Designing a binder for a Planctomycetota carrier domain-containing protein

The target is a carrier domain-containing protein from Planctomycetota: MNSPHPSKEKPIVHQDRCPLCEAEVHVEPTALFGDMNCPSCDQKLWYLNAADSARFFEHQTSGELQDRAISFIAERLEVDKTQLAANPKMINELETDSLEALEMIMDLEEELGFV

The starting minibinder is: HLLMVRKLEKFIDQKLKDLDEEVKGKSNKEKVRLMEDAYRELMRELKKVVRIMRRAHKEGKIKSPKEYQKISDGLQKQYKKLMDLRSEIARVAQ

In silico complex, binder last:
Amino acid sequence: MNSPHPSKEKPIVHQDRCPLCEAEVHVEPTALFGDMNCPSCDQKLWYLNAADSARFFEHQTSGELQDRAISFIAERLEVDKTQLAANPKMINELETDSLEALEMIMDLEEELGFV
Amino acid sequence: HLLMVRKLEKFIDQKLKDLDEEVKGKSNKEKVRLMEDAYRELMRELKKVVRIMRRAHKEGKIKSPKEYQKISDGLQKQYKKLMDLRSEIARVAQ
């Protein structure tokens, strides 16, 4: 997926699967997003974790999507964007209400075009 | 408030059941279109109820933490059903 994303084209969402080799990938649900390498093909991915599943993106080509997601989360949770980007697990220390978290995830998916 | 969550659950379950019947005999392309349309509709309805319950909670209209937790659990259960639908859409689109 070689972006630029100058318009609102919807990204292809690979739920629980690597977008490069299609192997199933499971992420421990301790952070909303983060970096990892695919355990099958070792390519660098960015993941967005929601409920008990994750969406995976090729790290090299998803920078704009990553930035938009992190900005959205930081604004919604009223935390510093730079700190959030450097330490996504900081959101686990917030006492975010469970429906507030769900609403944020649903709004984020709509913002990013995940349908 | 719990009644609204139960009504939503019945609505979602009925729509998913109707979708299962509607896709019978259709090509994979048509199945995907129908499932995506249902997904978008059901996500909109779920989000409306989530927002209503968040507002009610913020306004102090849900008086028990246990009642709020039951509402939250019920709504997250519906979200999971829709994520299962999204996974099925991806599977059929292959």
């Amino acid at each position: 997926m070689n972006s630029p994303h100058p318009s609102k084209e919807k990204p292809i969402v690979h739920q629980d699967r690597c977008p490069l080799c299609e192997a199933e990938v499971h992420v421990e649900p301790t952070a909303l997003f983060g970096d990892m390498n695919c355990p099958s093909c070792d390519q660098k991915l960015w993941y967005l974790n929601a409920a008990d599943s994750a969406r995976f993106f090729e790290h090299q080509t998803s920078g704009e999507l990553q930035d938009r997601a992190i900005s959205f989360i930081a604004e919604r949770l009223e935390v510093d964007k730079t700190q959030l980007a450097a330490n996504p697990k900081m959101i686990n220390e917030l006492e975010t209400d469970s429906l507030e978290a769900l609403e944020m995830i649903m709004d984020l998916e709509e913002e990013l075009g995940f349908v | 408030h719990l009644l609204m969550v139960r009504k939503l659950e019945k609505f979602i379950d009925q729509k998913l059941k109707d979708l299962d019947e509607e896709v019978k005999g259709k090509s994979n392309k048509e199945k995907v279109r129908l499932m995506e349309d249902a997904y978008r509709e059901l996500m909109r309805e779920l989000k409306k109820v989530v927002r209503i319950m968040r507002r009610a909670h913020k306004e102090g209209k849900i008086k028990s933490p246990k009642e709020y937790q039951k509402i939250s659990d019920g709504l997250q259960k519906q979200y999971k059903k829709l994520m299962d639908l999204r996974s099925e859409i991806a599977r059929v689109a292959q």

All structures and outcomes here are computed predictions that no experiment has verified.

Trial 1. Problem: Binder R6 has no stable target contact, S72 hydrogen-bonds to target S98, and Y79 touches target A51, L102, M106 and E109. Does the R6K, S72V, Y79H variant enhance binding? Solution: No, predicted binding is about the same, and the start remains the running best. V72 rests against target S98 and L99, while H79 loses A51 but keeps tyrosine's hydrogen bond to E109. Small gains and losses may cancel.

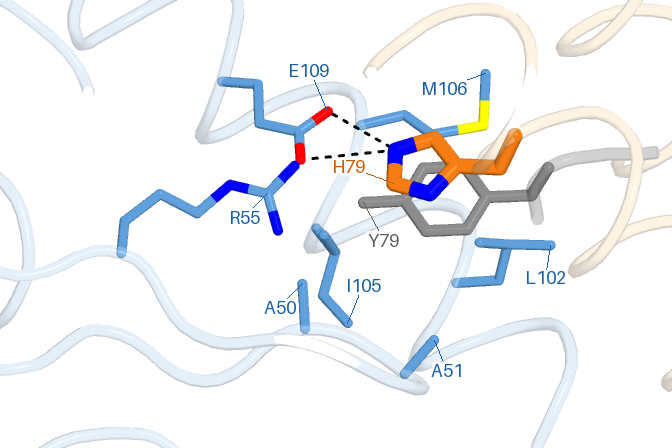
Y79H near target L102, M106 and E109, with the old side chain gray, the new one orange and target residues blue. These views use one predicted model apiece and draw its polar contacts as dashes; some don't hold up in repeat predictions, and the text doesn't count them.

Trial 2. Problem: Binder L46 lies against target M106, and I71 grazes target L99. Would L46K with I71L bind any differently from the running best? Solution: Yes, more weakly in the prediction. K46 still meets M106, and L71 makes no lasting contact. A charge beside a greasy methionine is the likely cost, though neither swap is tested alone.

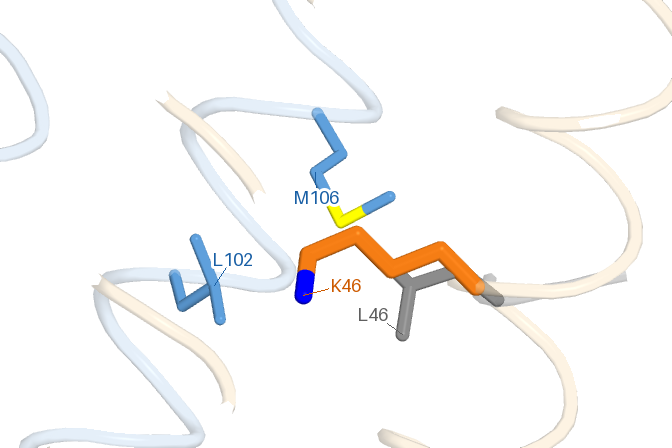
L46K beside target L102 and M106.

Trial 3. Problem: Binder Q76 brushes target S98 and L102, and M83 brushes target Q15, R55 and E109. Would Q76E with M83T count as affinity-maturing? Solution: Yes, predicted affinity matures, and this becomes the running best. E76 remains peripheral, but T83 and binder D84 now hydrogen-bond to target Q15. A small polar residue may suit this polar edge, although the swaps share the credit.

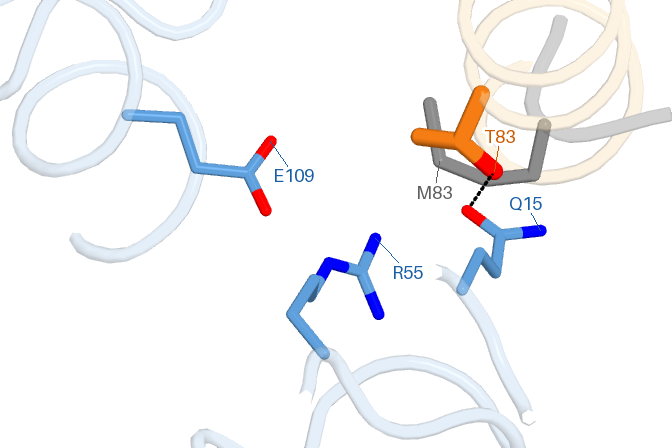
M83T near target Q15, R55 and E109.

Trial 4. Problem: Binder Y79 touches target A51, L102 and M106 and hydrogen-bonds to R55 and E109. Binder R86 pairs with target E109 and touches F114, close to the like-charged R55. Would Y79R with R86E hurt the grip? Solution: Yes, it is expected to weaken binding. R79 keeps only a salt bridge to target E109, and E86 turns to target I12, H14 and Q15. Lost nonpolar contact in this arrangement may be responsible.

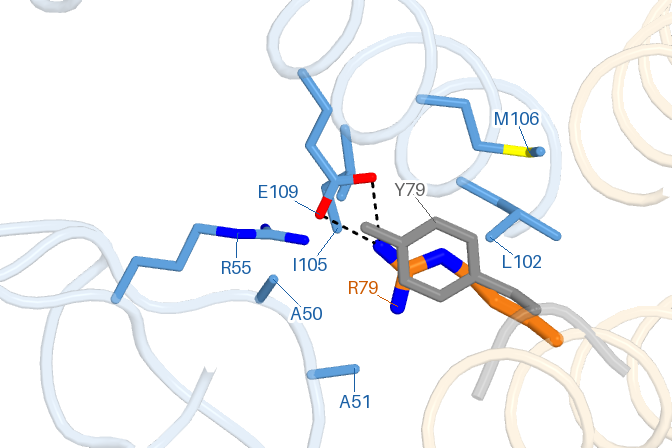
Y79R among target A51, L102, M106 and E109.

Trial 5. Problem: Binder Y79 and R86 still hold those contacts, both reaching target E109. Would ordering Y79M with R86L give a better binder? Solution: No, a predicted equivalent, so the running best stands. M79 covers target A51, L102 and M106, and L86 meets V13, F114 and V115. Nonpolar contact seems to compensate for the lost polar bonds.

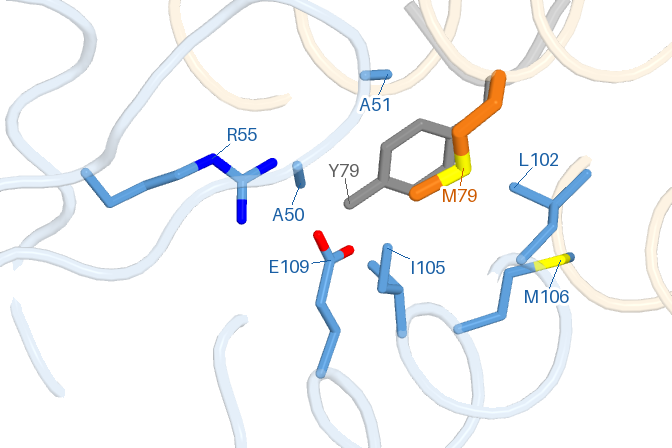
Y79M near target A51, L102 and M106.

Trial 6. Problem: Binder E36 forms a salt bridge with target K10, and K47 bridges target D107 and E110 while touching M106. Would E36Q with K47Q be worth keeping? Solution: No, modelled binding declines. Q36 lets go of the target, and Q47 offers the two acids only neutral hydrogen bonds. Charge pairing probably matters at one or both sites.

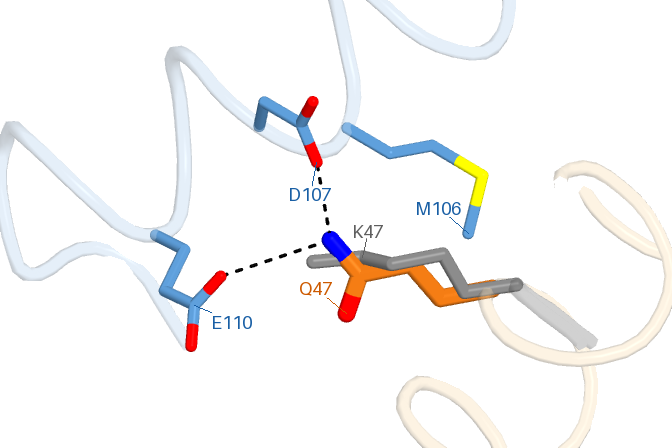
K47Q facing target M106, D107 and E110.

Trial 7. Problem: Binder Y68 hydrogen-bonds to target D97 and the L99 backbone, while Q94 has no regular partner. Does Y68F with Q94N enhance binding? Solution: No, computed binding is essentially unaltered, and neither swap is kept. F68 leans on target D97 and L99, and N94 stays free. The ring may matter more than its hydroxyl.

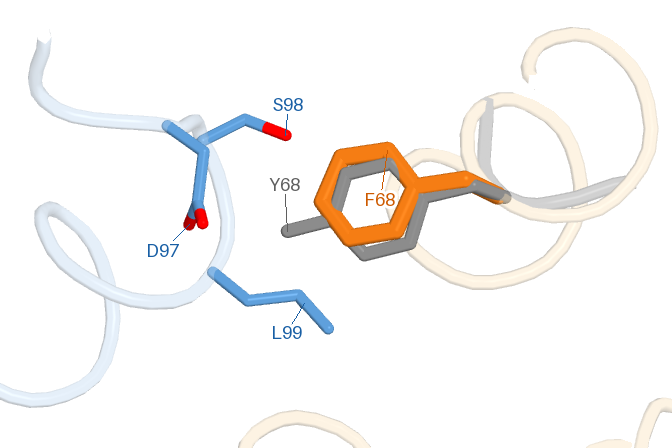
Y68F beside target D97, S98 and L99.

Trial 8. Problem: Binder E76 skims target S98 and L102, and Q94 is unengaged. Would E76N with Q94K bind any differently from the running best? Solution: Yes, it is predicted to bind more weakly. N76 meets target A51 and L102, and K94 pairs with target E22. However, hydrogen bonds from binder Y79 to target R55, and from binder T83 and D84 to target Q15, disappear, perhaps outweighing the gains.

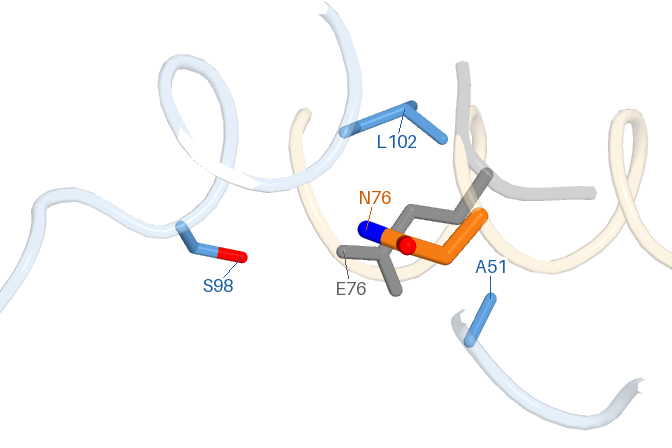
E76N near target A51, S98 and L102.

Trial 9. Problem: Binder R40 sits near the like-charged target K10, Y79 spans target A51, L102 and M106, and R86 lies by target R55, E109 and F114. Would R40H, Y79R and R86E together be affinity-maturing? Solution: Yes, modelled affinity matures, giving a new running best. H40 rests on target V115 and hydrogen-bonds to its backbone. R79 bridges target E109 while touching A51, L102 and I105, and E86 pairs with target R55 beside F114 and V115. Only R40H separates this from trial 4, so it makes the difference in this combination, plausibly by easing repulsion and anchoring the target's tail.

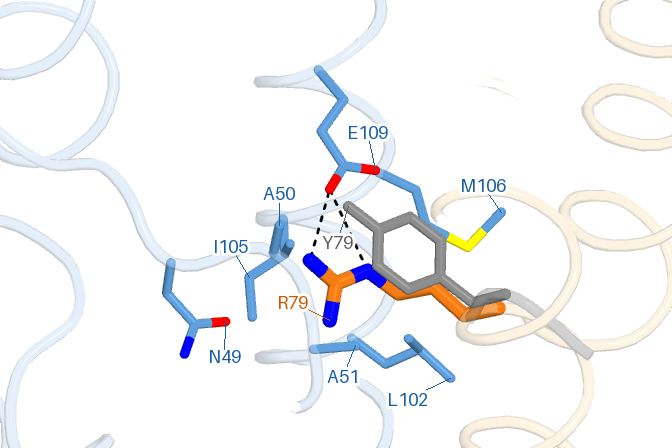
Y79R among target A51, L102, I105 and E109.

Trial 10. Problem: Binder R54 touches target L99 and E100 and pairs with E103, Y68 hydrogen-bonds along target D97 to L99, and I89 touches target V115. Would R54M, Y68R and I89L hurt the grip? Solution: Yes, predicted binding weakens sharply. M54 cannot form the salt bridge, R68 holds only target D97, and L89 leaves V115. The binder shifts position, perhaps because several anchors change at once.

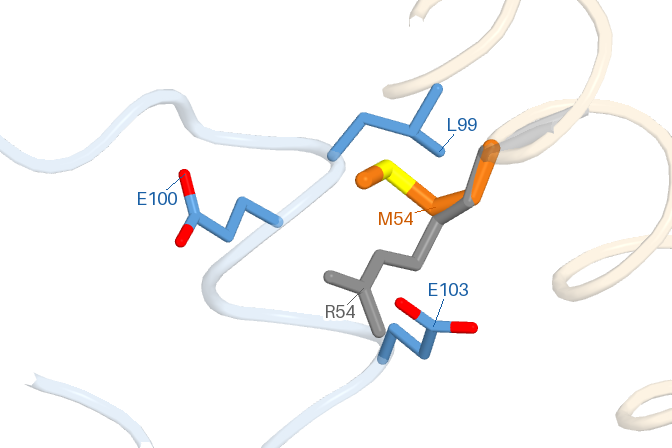
R54M near target L99, E100 and E103, with the old binder laid onto the new pose.

Trial 11. Problem: Binder A38 makes no firm target contact, T83 has a backbone hydrogen bond with target Q15, and E86 pairs with target R55. Would ordering A38V, T83M and E86Q give a better binder? Solution: No, a far worse one by prediction. V38 stays off the target, M83 presses against target Q15, S53 and R55, and Q86 hydrogen-bonds to R55 and the F114 backbone. Added bulk and a lost salt bridge could both contribute.

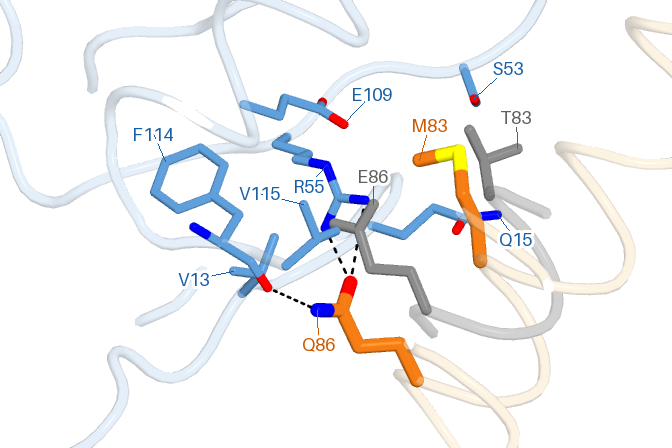
E86Q and T83M near target Q15, S53, R55 and F114.

Trial 12. Problem: Binder V50 touches target L102 and E103, M53 grazes target L99, and R79 bridges target E109. Would V50Y, M53V and R79Y be worth adopting? Solution: No, expected binding declines. Y50 spreads to target L99 and M106, V53 still grazes L99, and Y79 hydrogen-bonds to E109. Binder Y68 loses its bonds to the target backbone. Since Y79 served earlier designs, crowding by Y50 is a plausible cause.

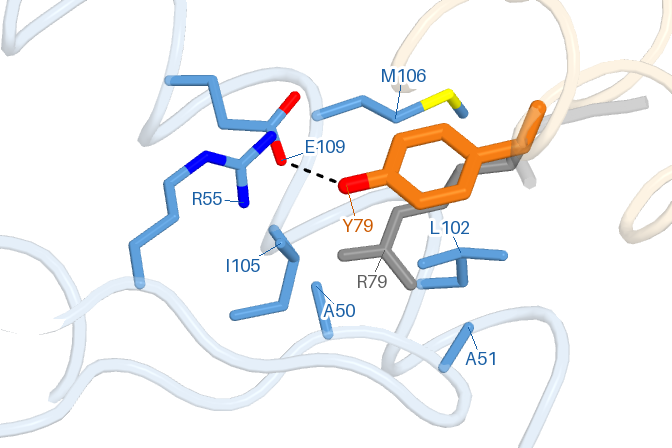
R79Y among target A50, A51, L102, M106 and E109.

Trial 13. Problem: Binder M43 rests on target M106, while I71 has no settled contact. Does M43H with I71V enhance binding? Solution: No, it reduces predicted binding. H43 adds target E110, V115 and a hydrogen bond to E109, and V71 skims target L99. Yet binder E36 and H40 lose their links to target K10 and V115, so the polar ring may unsettle this end of the interface.

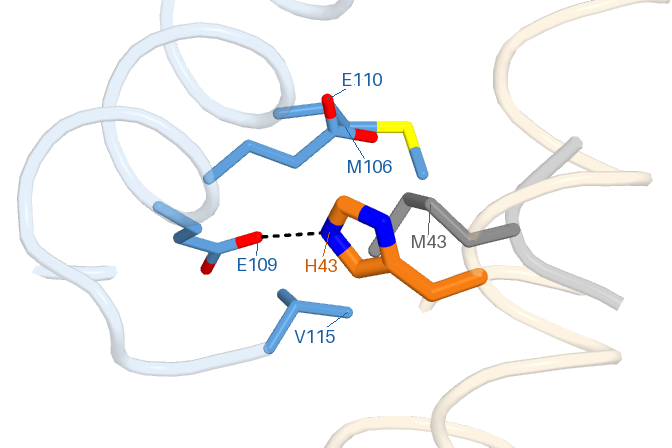
M43H near target M106, E109, E110 and V115.

Trial 14. Problem: Binder K47 bridges target D107 and E110, E76 brushes target L102, and K80 touches target A51 and D52. Would K47E, E76V and K80T bind any differently from the running best? Solution: Yes, far more weakly in the model, and the binder moves on the target. V76 remains marginal and T80 hydrogen-bonds to D52, but E47 now faces two acids. That repulsion is the likeliest cause, consistent with trial 6.

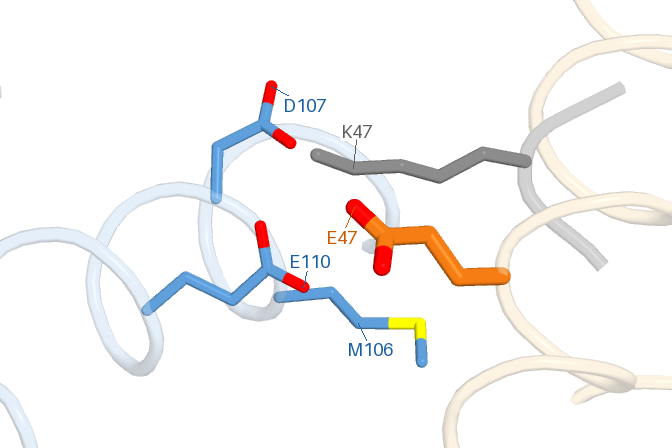
K47E facing target M106, D107 and E110.

Trial 15. Problem: Binder R54 pairs with target E103, and Y68 hydrogen-bonds to target D97 and the S98 and L99 backbone. Would R54P with Y68F count as affinity-maturing? Solution: No, predicted affinity erodes severely. P54 touches target L99, E100 and E103 without a salt bridge, and F68 meets D97 and L99 without hydrogen bonds. Y68F was tolerated in trial 7, so suspicion falls on proline, which also disrupts helices.

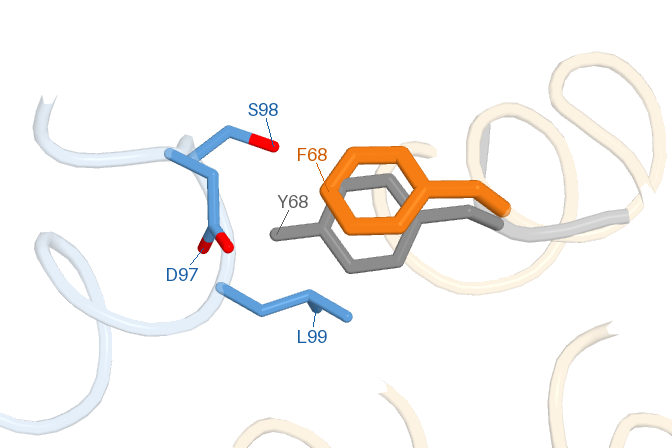
Y68F beside target D97, S98 and L99, with the old binder laid onto the new pose.

Trial 16. Problem: Binder R79 pairs with target E109, T83 bonds with target Q15, and E86 pairs with target R55. Would R79F, T83M and E86D hurt the grip? Solution: Yes, computed binding weakens. F79 gains nonpolar contact but gives up E109, M83 merely touches Q15, and D86 keeps R55 while moving toward target H14 and Q15. Binder E36 and H40 also release target V115, which may explain the decline.

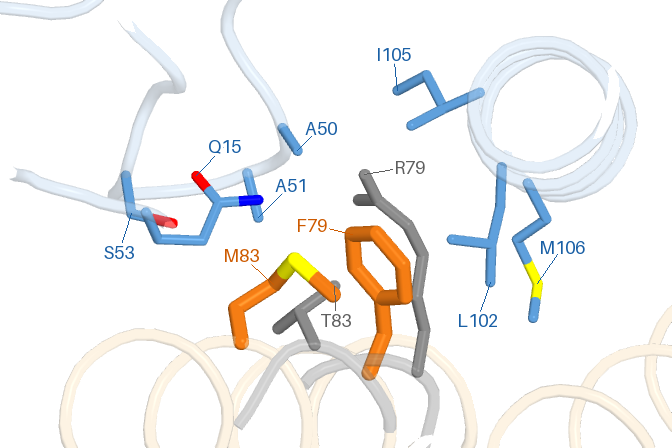
R79F and T83M near target Q15, A51, L102 and M106.

The overall best comes from trial 9. It carries R40H, Q76E, Y79R, M83T and R86E and is predicted to bind far better than the start: HLLMVRKLEKFIDQKLKDLDEEVKGKSNKEKVRLMEDAYHELMRELKKVVRIMRRAHKEGKIKSPKEYQKISDGLEKQRKKLTDLESEIARVAQ

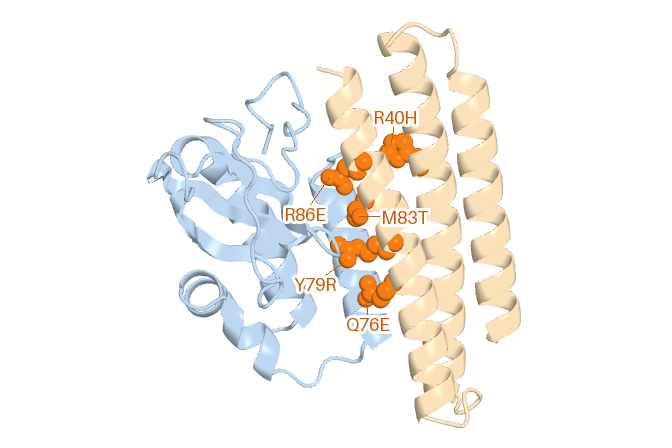
The final complex, with the target pale blue, the binder pale orange and side chains that differ from the start as orange spheres.

For this target, the predictions favor nonpolar binder residues M43, L46 and a compact V50 over target L102 and M106, with a ring at binder position 68 beside target L99. They favor positive K47, R51 and R54 facing the target's acidic E103, D107 and E110. Binder H40, supported by E36, Y39 and I89, holds target V115. In that setting, R79 and E86 complement target E109 and R55, while a small T83 suits target Q15. Most swaps came in groups, so single causes remain uncertain, but the predictions argue against charged or polar residues at 43 and 46, bulk at 50 or 83, loss of positive charge at 47 or 54, and proline within the binding helix.